Designing an antibody against ZapA

The site on ZapA poses a problem of mixed chemistry. Lysine, arginine and glutamate lie close together on a largely helical surface, with tyrosine, leucine and serine among them. A binder has to cover the oily parts without leaving charged or polar groups stranded away from both water and a partner.

The target is the cell division protein ZapA from a candidate division KSB1 bacterium: METVKKNVKVNIFGSEYTLVANANDNGEIYKIAEYVDSKMREIQALKPNRPLHQIAILTALNITGELFQLHQQESKDFIDFKTKVKYLADKLELGMLDKPEDDTLLRD

The starting design is an antibody Fv with heavy-chain and light-chain variable domains: VH: EVQLVESGGGLVQPGGSLRLSCAASGFTFDYGYMDWVRQAPGKGLEWVADVNLESDDTIYNQRFKGRFTLSVDRSKNTLYLQMNSLRAEDTAVYYCARRVGPFSPFLYWGQGTLVTVSS VL: DIQMTQSPSSLSASVGDRVTITCKASQDVIFSLAWYQQKPGKAPKLLIYSAARLLTGVPSRFSGSGSGTDFTLTISSLQPEDFATYYCQQSFSRPLTFGQGTKVEIK

Predicted complex (target, then binder):
Amino acid sequence: METVKKNVKVNIFGSEYTLVANANDNGEIYKIAEYVDSKMREIQALKPNRPLHQIAILTALNITGELFQLHQQESKDFIDFKTKVKYLADKLELGMLDKPEDDTLLRD
Amino acid sequence: EVQLVESGGGLVQPGGSLRLSCAASGFTFDYGYMDWVRQAPGKGLEWVADVNLESDDTIYNQRFKGRFTLSVDRSKNTLYLQMNSLRAEDTAVYYCARRVGPFSPFLYWGQGTLVTVSS
Amino acid sequence: DIQMTQSPSSLSASVGDRVTITCKASQDVIFSLAWYQQKPGKAPKLLIYSAARLLTGVPSRFSGSGSGTDFTLTISSLQPEDFATYYCQQSFSRPLTFGQGTKVEIK
């Protein structure tokens, strides 16, 4: 009953999106959106002439790489985890190409 | 090509005022950040302030306590730094710089303009 | 404020040496860390961004590593043009802050 949701508006790479967040998020969703926007802007400036979908994919790959590197610092077992995730990504051939349901998280 | 050219530096007495300009070319002021960064002679780099070029929101290093005001003239593609109540410790080279996003590095720098505060 | 501490503050090295400079942040900056080179009378020049990404046109002898609070800039084989002062800088939180600098001098 008491998990309250709210709509929040964020701007990413020149476009506005409406996302659903917990009412007590305290602005975390805005910082996440700003981080994604910042990475997309960097790719646009430093690797010019790339279409928007490539900028978005490169951004996701960069952030995923950062996530895995942070996990590597915490455990010797992280190397095995990183290898398994790379294997899975390769097997799926960037499964995002065949996952239209992933767009249901963004309520444009 | 992106270019940033500062001007307006010079000698000023303590308590005086000075306005620095940064003329920008090679991009439009429609997104990203412009910053002022300073360097006292023989010392390190210190961030002064930034502006979000989309919203005109400004954030200042609290060290300067309202003595400095950053503004933008979009029709001239120019960033300004108004410096008031200048002190000897404000003597530095002042650089204009650009970041493309809020977490981005200083990708582009101007040549700097020297401000000397001396009695 | 996030304080950035570089080590060493200066070093002397010969052409061909491997040089390592460290940067420690007082708080977690994840990967929002850049390295700059500055020569006397010139503006800083970006070398590395996002902790380890080499800017196009920067020689491959420069590399960066680390995340969170501990970062390293490495020059694998020092060249005559690499004698300069190097700065780390975090862009995770305002105020944006720089390390104190590391002066690399010829031995």
């Amino acid at each position: 009953m008491e998990t309250v949701k709210k709509n929040v508006k964020v701007n990413i790479f020149g476009s506005e999106y409406t996302l659903v967040a917990n009412a007590n998020d305290n602005g975390e969703i805005y910082k996440i959106a700003e981080y994604v926007d910042s990475k997309m802007r960097e790719i646009q400036a430093l690797k010019p002439n790339r279409p928007l979908h490539q900028i978005a994919i490169l951004t996701a790959l960069n952030i995923t790489g950062e996530l895995f590197q942070l996990h590597q610092q915490e455990s010797k077992d992280f190397i095995d985890f990183k290898t398994k995730v790379k294997y899975l990504a390769d097997k799926l051939e960037l499964g995002m190409l065949d996952k239209p349901e992933d767009d249901t998280l963004l309520r444009d | 090509e992106v270019q940033l050219v500062e001007s307006g530096g010079g000698l000023v007495q303590p308590g005086g005022s000075l306005r620095l300009s940064c003329a920008a070319s090679g991009f439009t002021f429609d997104y990203g950040y412009m910053d002022w960064v300073r360097q006292a002679p023989g010392k390190g780099l210190e961030w002064v302030a930034d502006v979000n070029l989309e919203s005109d929101d400004t954030i200042y290093n609290q060290r300067f306590k309202g003595r400095f005001t950053l503004s933008v003239d979009r029709s001239k593609n120019t960033l300004y730094l108004q410096m008031n109540s200048l002190r000897a410790e404000d003597t530095a080279v002042y650089y204009c710089a650009r970041r493309v996003g809020p977490f981005s590095p200083f990708l582009y720098w101007g040549q700097g303009t020297l401000v000397t505060v001396s009695s | 404020d996030i304080q950035m501490t570089q080590s060493p503050s200066s070093l002397s090295a010969s052409v061909g040496d491997r040089v390592t400079i460290t940067c420690k942040a007082s708080q977690d900056v994840i990967f929002s860390l850049a390295w700059y080179q500055q020569k006397p009378g010139k503006a800083p020049k970006l070398l590395i961004y996002s902790a380890a990404r080499l800017l196009t046109g920067v020689p491959s002898r420069f590399s960066g590593s680390g995340s969170g609070t501990d970062f390293t800039l490495t020059i694998s084989s020092l060249q005559p043009e690499d004698f300069a002062t190097y700065y780390c800088q975090q862009s995770f939180s305002r105020p944006l802050t720089f390390g104190q600098g590391t002066k690399v001098e010829i031995k």

Residues are numbered sequentially along each chain, not by an antibody convention. Every structure and outcome here is a computer prediction, and nothing was measured. Each variant is compared with the current lead, which at first is the starting design.

Q: Heavy-chain Ser104, in CDR-H3, hydrogen-bonds to the target's Ser38 and Glu42 and rests against Glu42. Should S104T be avoided?

A: Yes, predicted binding drops, and the swap is set aside. The variant cannot be placed reliably on the target, so its contacts are unknown. Threonine keeps the hydroxyl, but its extra methyl may crowd the site or turn that hydroxyl away from its partners.

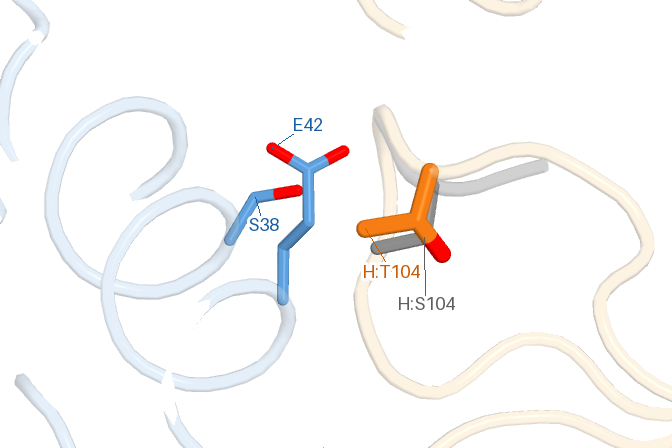
Heavy-chain S104T is shown beside the target's Ser38 and Glu42, with the old side chain gray, the new one orange and target residues blue. Here and below, any dashes link polar atoms that lie close in one sampled model; the text follows the consensus of the predictions, so the two can differ.

Q: Light-chain Ile30, in CDR-L1, lies against the target's Tyr35. How does I30V alter recognition?

A: Predicted recognition is about the same, so the lead keeps isoleucine. Valine, one carbon smaller, only grazes Tyr35, which suggests that this contact contributes little.

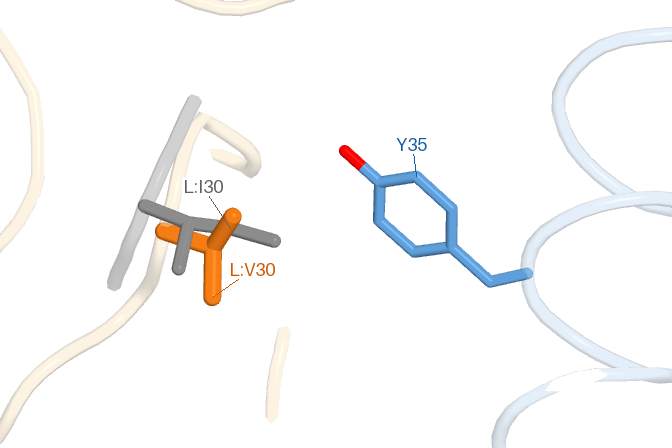
Light-chain I30V is shown with the target's Tyr35.

Q: Light-chain Tyr49, a framework residue, sits against the target's Leu46. What happens to binding if Y49E is introduced?

A: Predicted binding decreases sharply, and tyrosine stays. No dependable arrangement of the complex emerges. The likely trouble is that a ring suited to covering leucine gives way to a carboxylate, which is costly to bury and may also be repelled by the target's nearby Glu42.

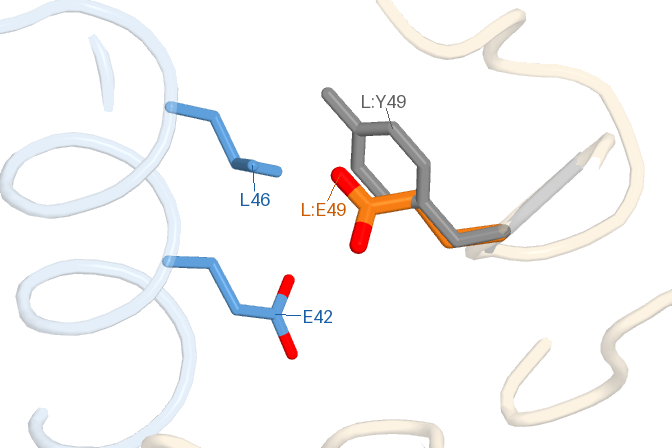
Light-chain Y49E is laid onto the earlier design's pose, near the target's Glu42 and Leu46.

Q: Heavy-chain Tyr31, in CDR-H1, leans on the target's Arg41. True or false: the Y31F variant binds less tightly than the current lead.

A: False; predicted binding is roughly equal, and the lead is unchanged. Phenylalanine meets Arg41 too, so the ring seems to matter more than the hydroxyl. Aromatic faces generally pair well with arginine.

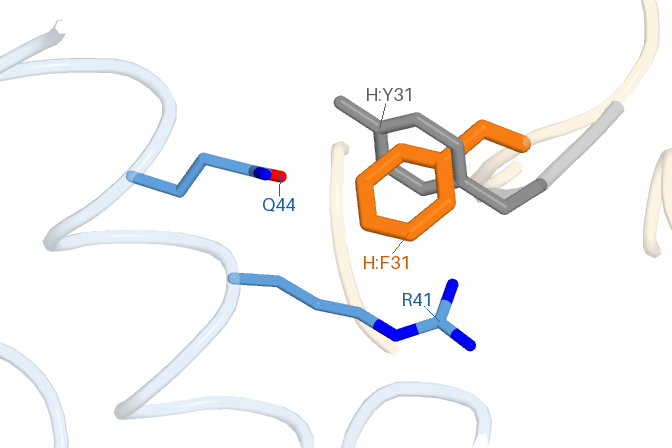
Heavy-chain Y31F is shown with the target's Arg41 and Gln44, the old binder laid onto the new pose.

Q: Heavy-chain Ser104 still makes its hydrogen bonds to the target's Ser38 and Glu42. Is S104G expected to enhance or reduce affinity?

A: It is expected to reduce affinity greatly and is not kept. The model finds no convincing way to dock this variant. Glycine removes the hydroxyl and may loosen the loop, plausibly a greater loss than threonine's added bulk.

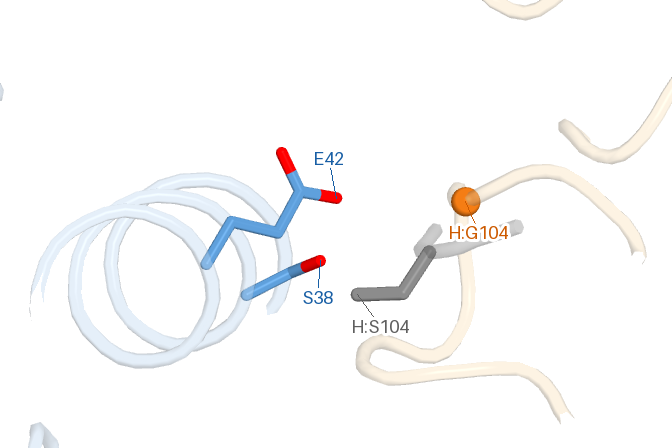
Heavy-chain S104G is shown with the target's Ser38 and Glu42.

Q: Light-chain Phe92, in CDR-L3, rests on the target's Lys31. If F92L is introduced, is binding predicted to drop?

A: Yes, it is predicted to drop, so phenylalanine remains. The variant's position on the target is uncertain. Leucine is still hydrophobic, but it lacks the flat aromatic face that can lie along a lysine side chain, which may be what this spot needs.

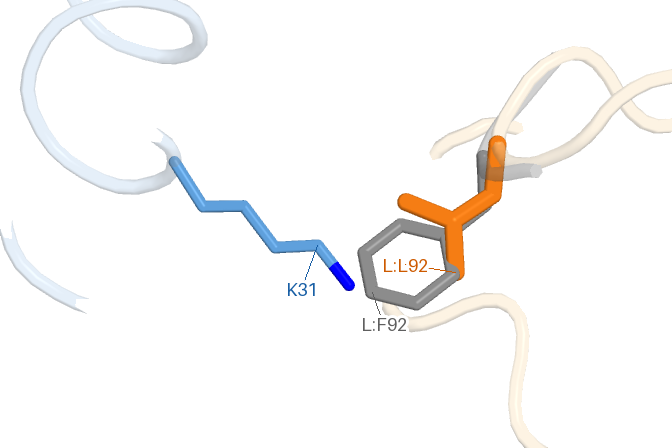
Light-chain F92L is shown with the target's Lys31.

Q: Heavy-chain Val100, in CDR-H3, nestles against the target's Arg41, Glu42 and Ala45. Should V100Q be avoided?

A: Yes, the prediction is weaker binding, and valine stays. There is no trustworthy structure from which to read new contacts. Compact valine probably fits among the carbon portions of these target residues better than the longer, polar glutamine.

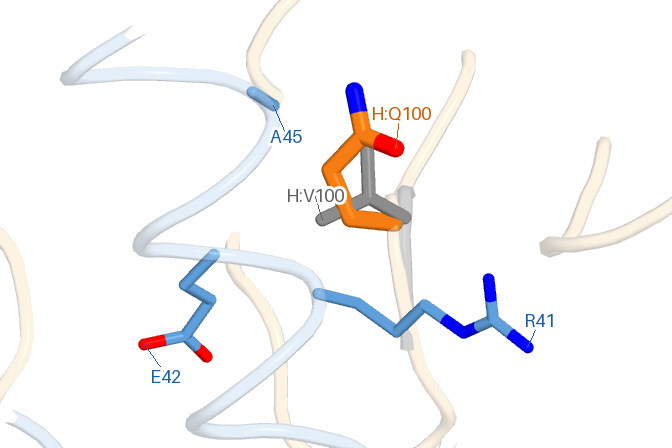
Heavy-chain V100Q is laid onto the earlier design's pose, beside the target's Arg41, Glu42 and Ala45.

Q: How does F92K, replacing the light-chain ring that touches the target's Lys31, alter recognition?

A: Predicted recognition worsens, and the lead stands. Again the binder has no well-defined placement. Like charges could repel here, but uncharged leucine also loses ground, so the missing ring is the simpler explanation for both.

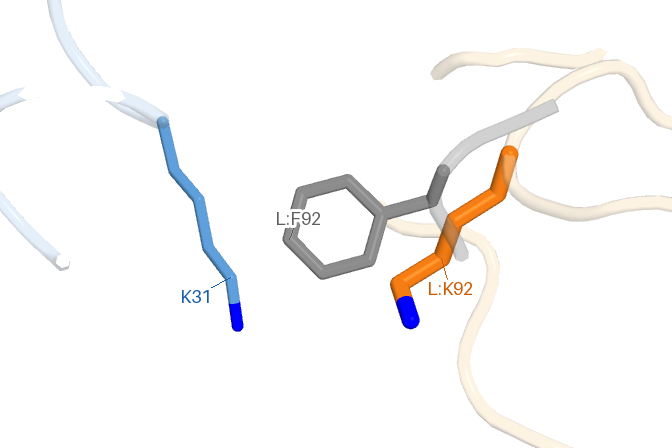
Light-chain F92K is shown with the target's Lys31.

Q: What happens to binding if S104V replaces the heavy-chain serine that hydrogen-bonds to the target's Ser38 and Glu42?

A: Predicted binding falls steeply, with no credible docked structure, and serine is retained. Valine has nearly the shape of threonine but no hydroxyl, and it fares worse against the same lead. Together with glycine, this suggests that the position needs a hydroxyl, preferably on an unbranched side chain.

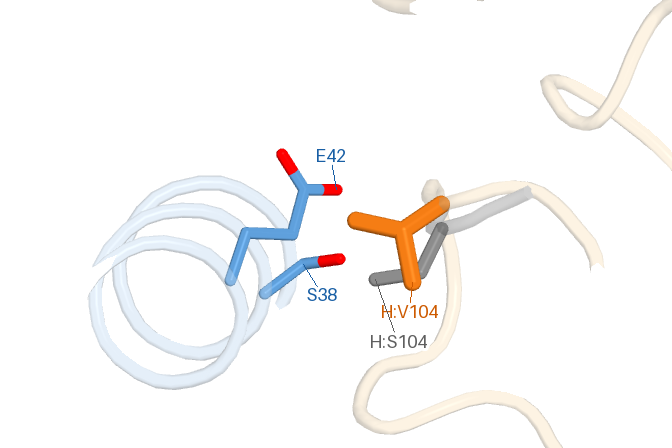
Heavy-chain S104V is laid onto the earlier design's pose, beside the target's Ser38 and Glu42.

Q: Heavy-chain Glu54, in CDR-H2, has no consistent contact with the target. True or false: the E54K variant binds less tightly than the current lead.

A: False; it is predicted to bind more tightly and becomes the current lead. Lysine only brushes the target's Asn11. Meanwhile, heavy-chain Val100 loses the target's Ala45, heavy-chain Pro102 loses the target's Ser38, and heavy-chain Ser104 gives up its backbone hydrogen bond to Ser38. These contacts do not explain the gain, though the charge reversal might help at longer range.

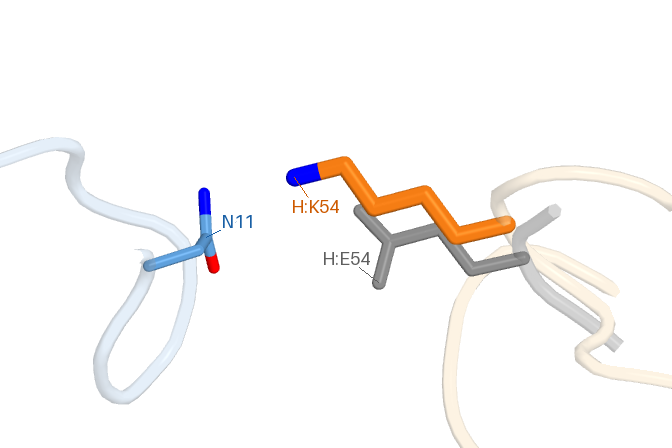
Heavy-chain E54K is shown with the target's Asn11.

Q: Heavy-chain Pro105, in CDR-H3, makes only glancing contact with the target's Glu42. Is P105Y expected to enhance or reduce affinity?

A: A large reduction is expected, so proline stays. The variant does not settle into a reliable complex. Proline may be holding the loop in shape next to heavy-chain Ser104, or tyrosine may simply be too large for the space.

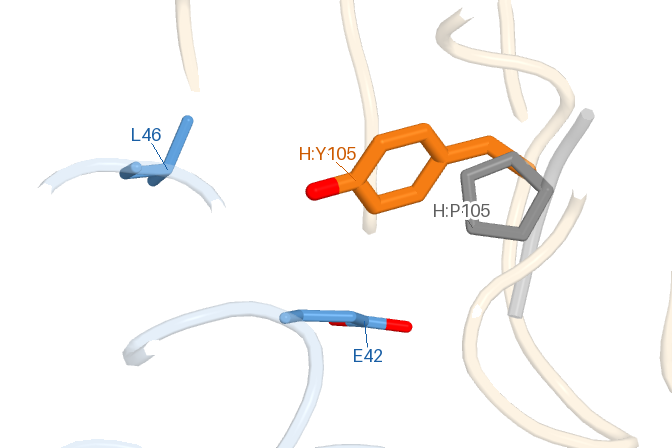
Heavy-chain P105Y is shown with the target's Glu42 and Leu46.

Q: Heavy-chain Phe103, in CDR-H3, lies against the target's Lys31, Glu34 and Tyr35 and makes a backbone hydrogen bond to its Ser38. If F103L is introduced, is binding predicted to drop?

A: No, it is predicted to rise, and F103L joins E54K in the current lead. Leucine lets go of Lys31 but keeps Glu34, Tyr35 and the bond to Ser38. Heavy-chain Val100 and Pro102 regain the target's Ala45 and Ser38, respectively, and light-chain Phe92 adds a backbone hydrogen bond to Lys31. A smaller hydrophobic side chain probably lets the surrounding loops seat better.

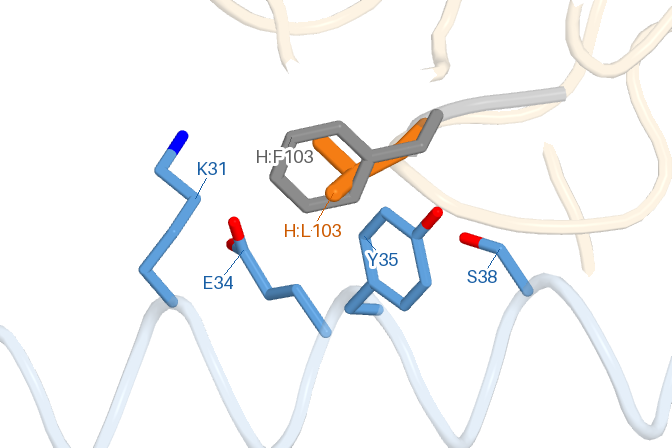
Heavy-chain F103L is shown with the target's Lys31, Glu34, Tyr35 and Ser38.

Q: Heavy-chain Pro102, in CDR-H3, sits against the target's Glu34 and Ser38. Should P102S be avoided?

A: No, it boosts predicted binding and is carried into the current lead. Serine stays against Glu34, now hydrogen-bonding to it, and makes a backbone hydrogen bond to Ser38. Proline has neither a hydroxyl nor a backbone NH to donate, so the new polar pairing likely accounts for the gain, even though heavy-chain Val100 slips off the target's Ala45 again.

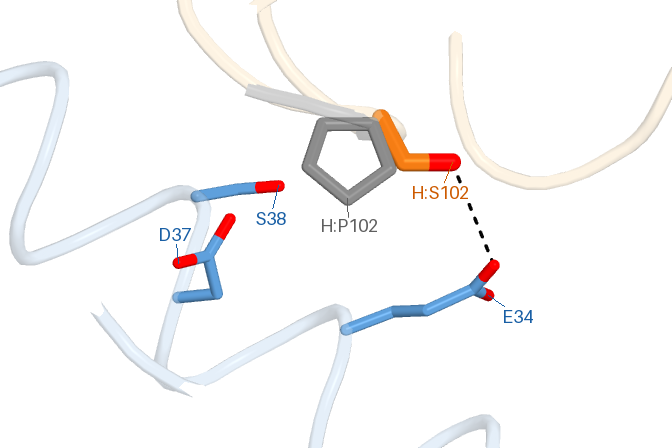
Heavy-chain P102S is shown with the target's Glu34, Asp37 and Ser38.

Q: Heavy-chain Val100 now touches the target's Arg41 and Glu42. How does V100Y alter recognition?

A: Predicted recognition is far worse, and valine is kept. Tyrosine reaches Arg41 and Ala45 but loses Glu42, while heavy-chain Leu107 and light-chain Leu55 both come away from the target's Leu46. The ring seems to wedge that hydrophobic patch open. As with glutamine, a larger side chain appears not to fit.

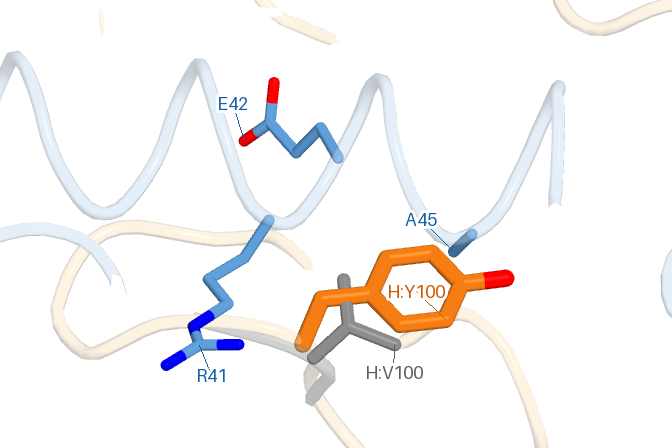
Heavy-chain V100Y is shown with the target's Arg41, Glu42 and Ala45, the old binder laid onto the new pose.

Q: Light-chain Arg53, in CDR-L2, touches and hydrogen-bonds to the target's Asn62, close to the like charge of the target's Lys39. What happens to binding with R53Q?

A: Predicted binding stays about level, and the lead keeps arginine. Glutamine hardly reaches Asn62, but it also removes the positive charge near Lys39. The lost bond and the relieved repulsion may cancel out.

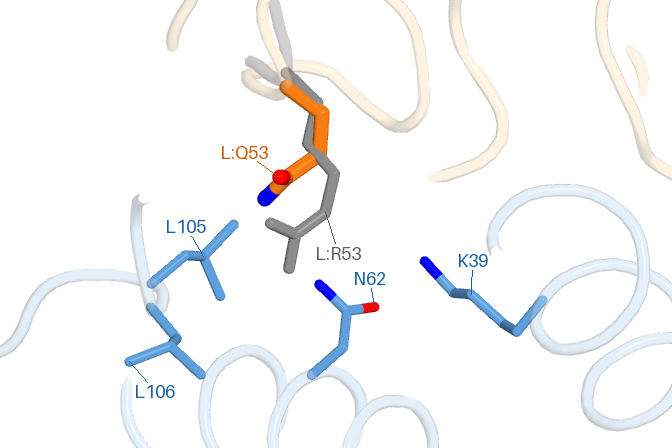
Light-chain R53Q is shown with the target's Lys39, Asn62, Leu105 and Leu106.

Q: Heavy-chain Leu103 rests on the target's Glu34 and Tyr35, with a backbone hydrogen bond to its Ser38. True or false: the L103N variant binds less tightly than the current lead.

A: True, it is predicted to bind less tightly, so leucine stays. Asparagine keeps Tyr35 and the bond to Ser38 but loses Glu34. Light-chain Ile30 gains contact with Tyr35, while light-chain Phe92 loses its hold on the target's Lys31, hydrogen bond included. Taken with phenylalanine, this suggests that the position suits a medium-sized nonpolar side chain.

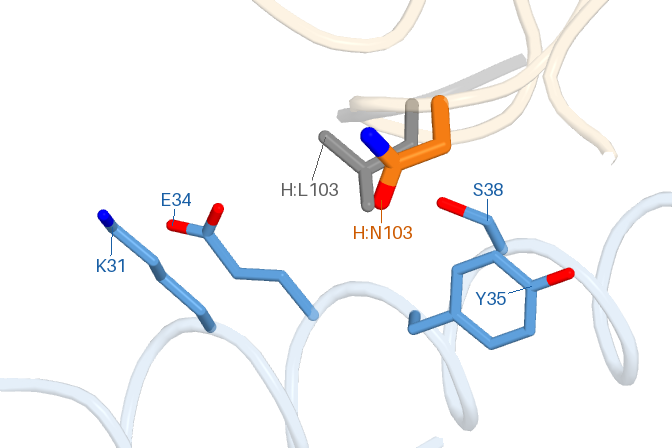
Heavy-chain L103N is shown with the target's Lys31, Glu34, Tyr35 and Ser38.

The best design overall carries heavy-chain E54K, F103L and P102S, with the light chain unchanged. It is predicted to bind far better than the starting design, although confidence in its modelled interface is only moderate.

Its sequence is: VH: EVQLVESGGGLVQPGGSLRLSCAASGFTFDYGYMDWVRQAPGKGLEWVADVNLKSDDTIYNQRFKGRFTLSVDRSKNTLYLQMNSLRAEDTAVYYCARRVGSLSPFLYWGQGTLVTVSS VL: DIQMTQSPSSLSASVGDRVTITCKASQDVIFSLAWYQQKPGKAPKLLIYSAARLLTGVPSRFSGSGSGTDFTLTISSLQPEDFATYYCQQSFSRPLTFGQGTKVEIK

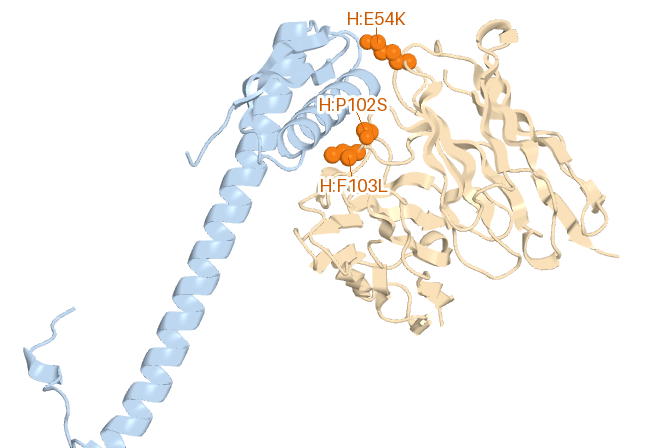
The whole final complex is shown with the target pale blue, the binder pale orange and the side chains that differ from the start as orange spheres.

What does this target want from a binder? The predictions favor a CDR-H3 of compact side chains along the target helix running from Glu34 to Glu42. On the heavy chain, that means Ser102 to hydrogen-bond with the target's Glu34, Leu103 against its Tyr35, Ser104 to hydrogen-bond with its Glu42, and Val100 beside its Arg41. Heavy-chain Pro105 is favored over tyrosine, and Lys54 over glutamate for reasons that remain unclear.

Around this loop, the predictions favor nonpolar cover for the target's Leu46, supplied by light-chain Tyr49 and Leu55 and heavy-chain Leu107, and an aromatic ring at light-chain position 92 against the target's Lys31. Light-chain Phe31 also meets the target's Glu66, Gln69 and Leu70, and light-chain Ser50 bonds to its Lys39, though neither was varied. Heavy-chain position 31 and light-chain positions 30 and 53 tolerate the swaps tried.

The predictions argue against added bulk at heavy-chain positions 100 and 105, a polar side chain at heavy-chain 103, loss or crowding of the hydroxyl at heavy-chain 104, a negative charge at light-chain 49, and removal of the ring at light-chain 92.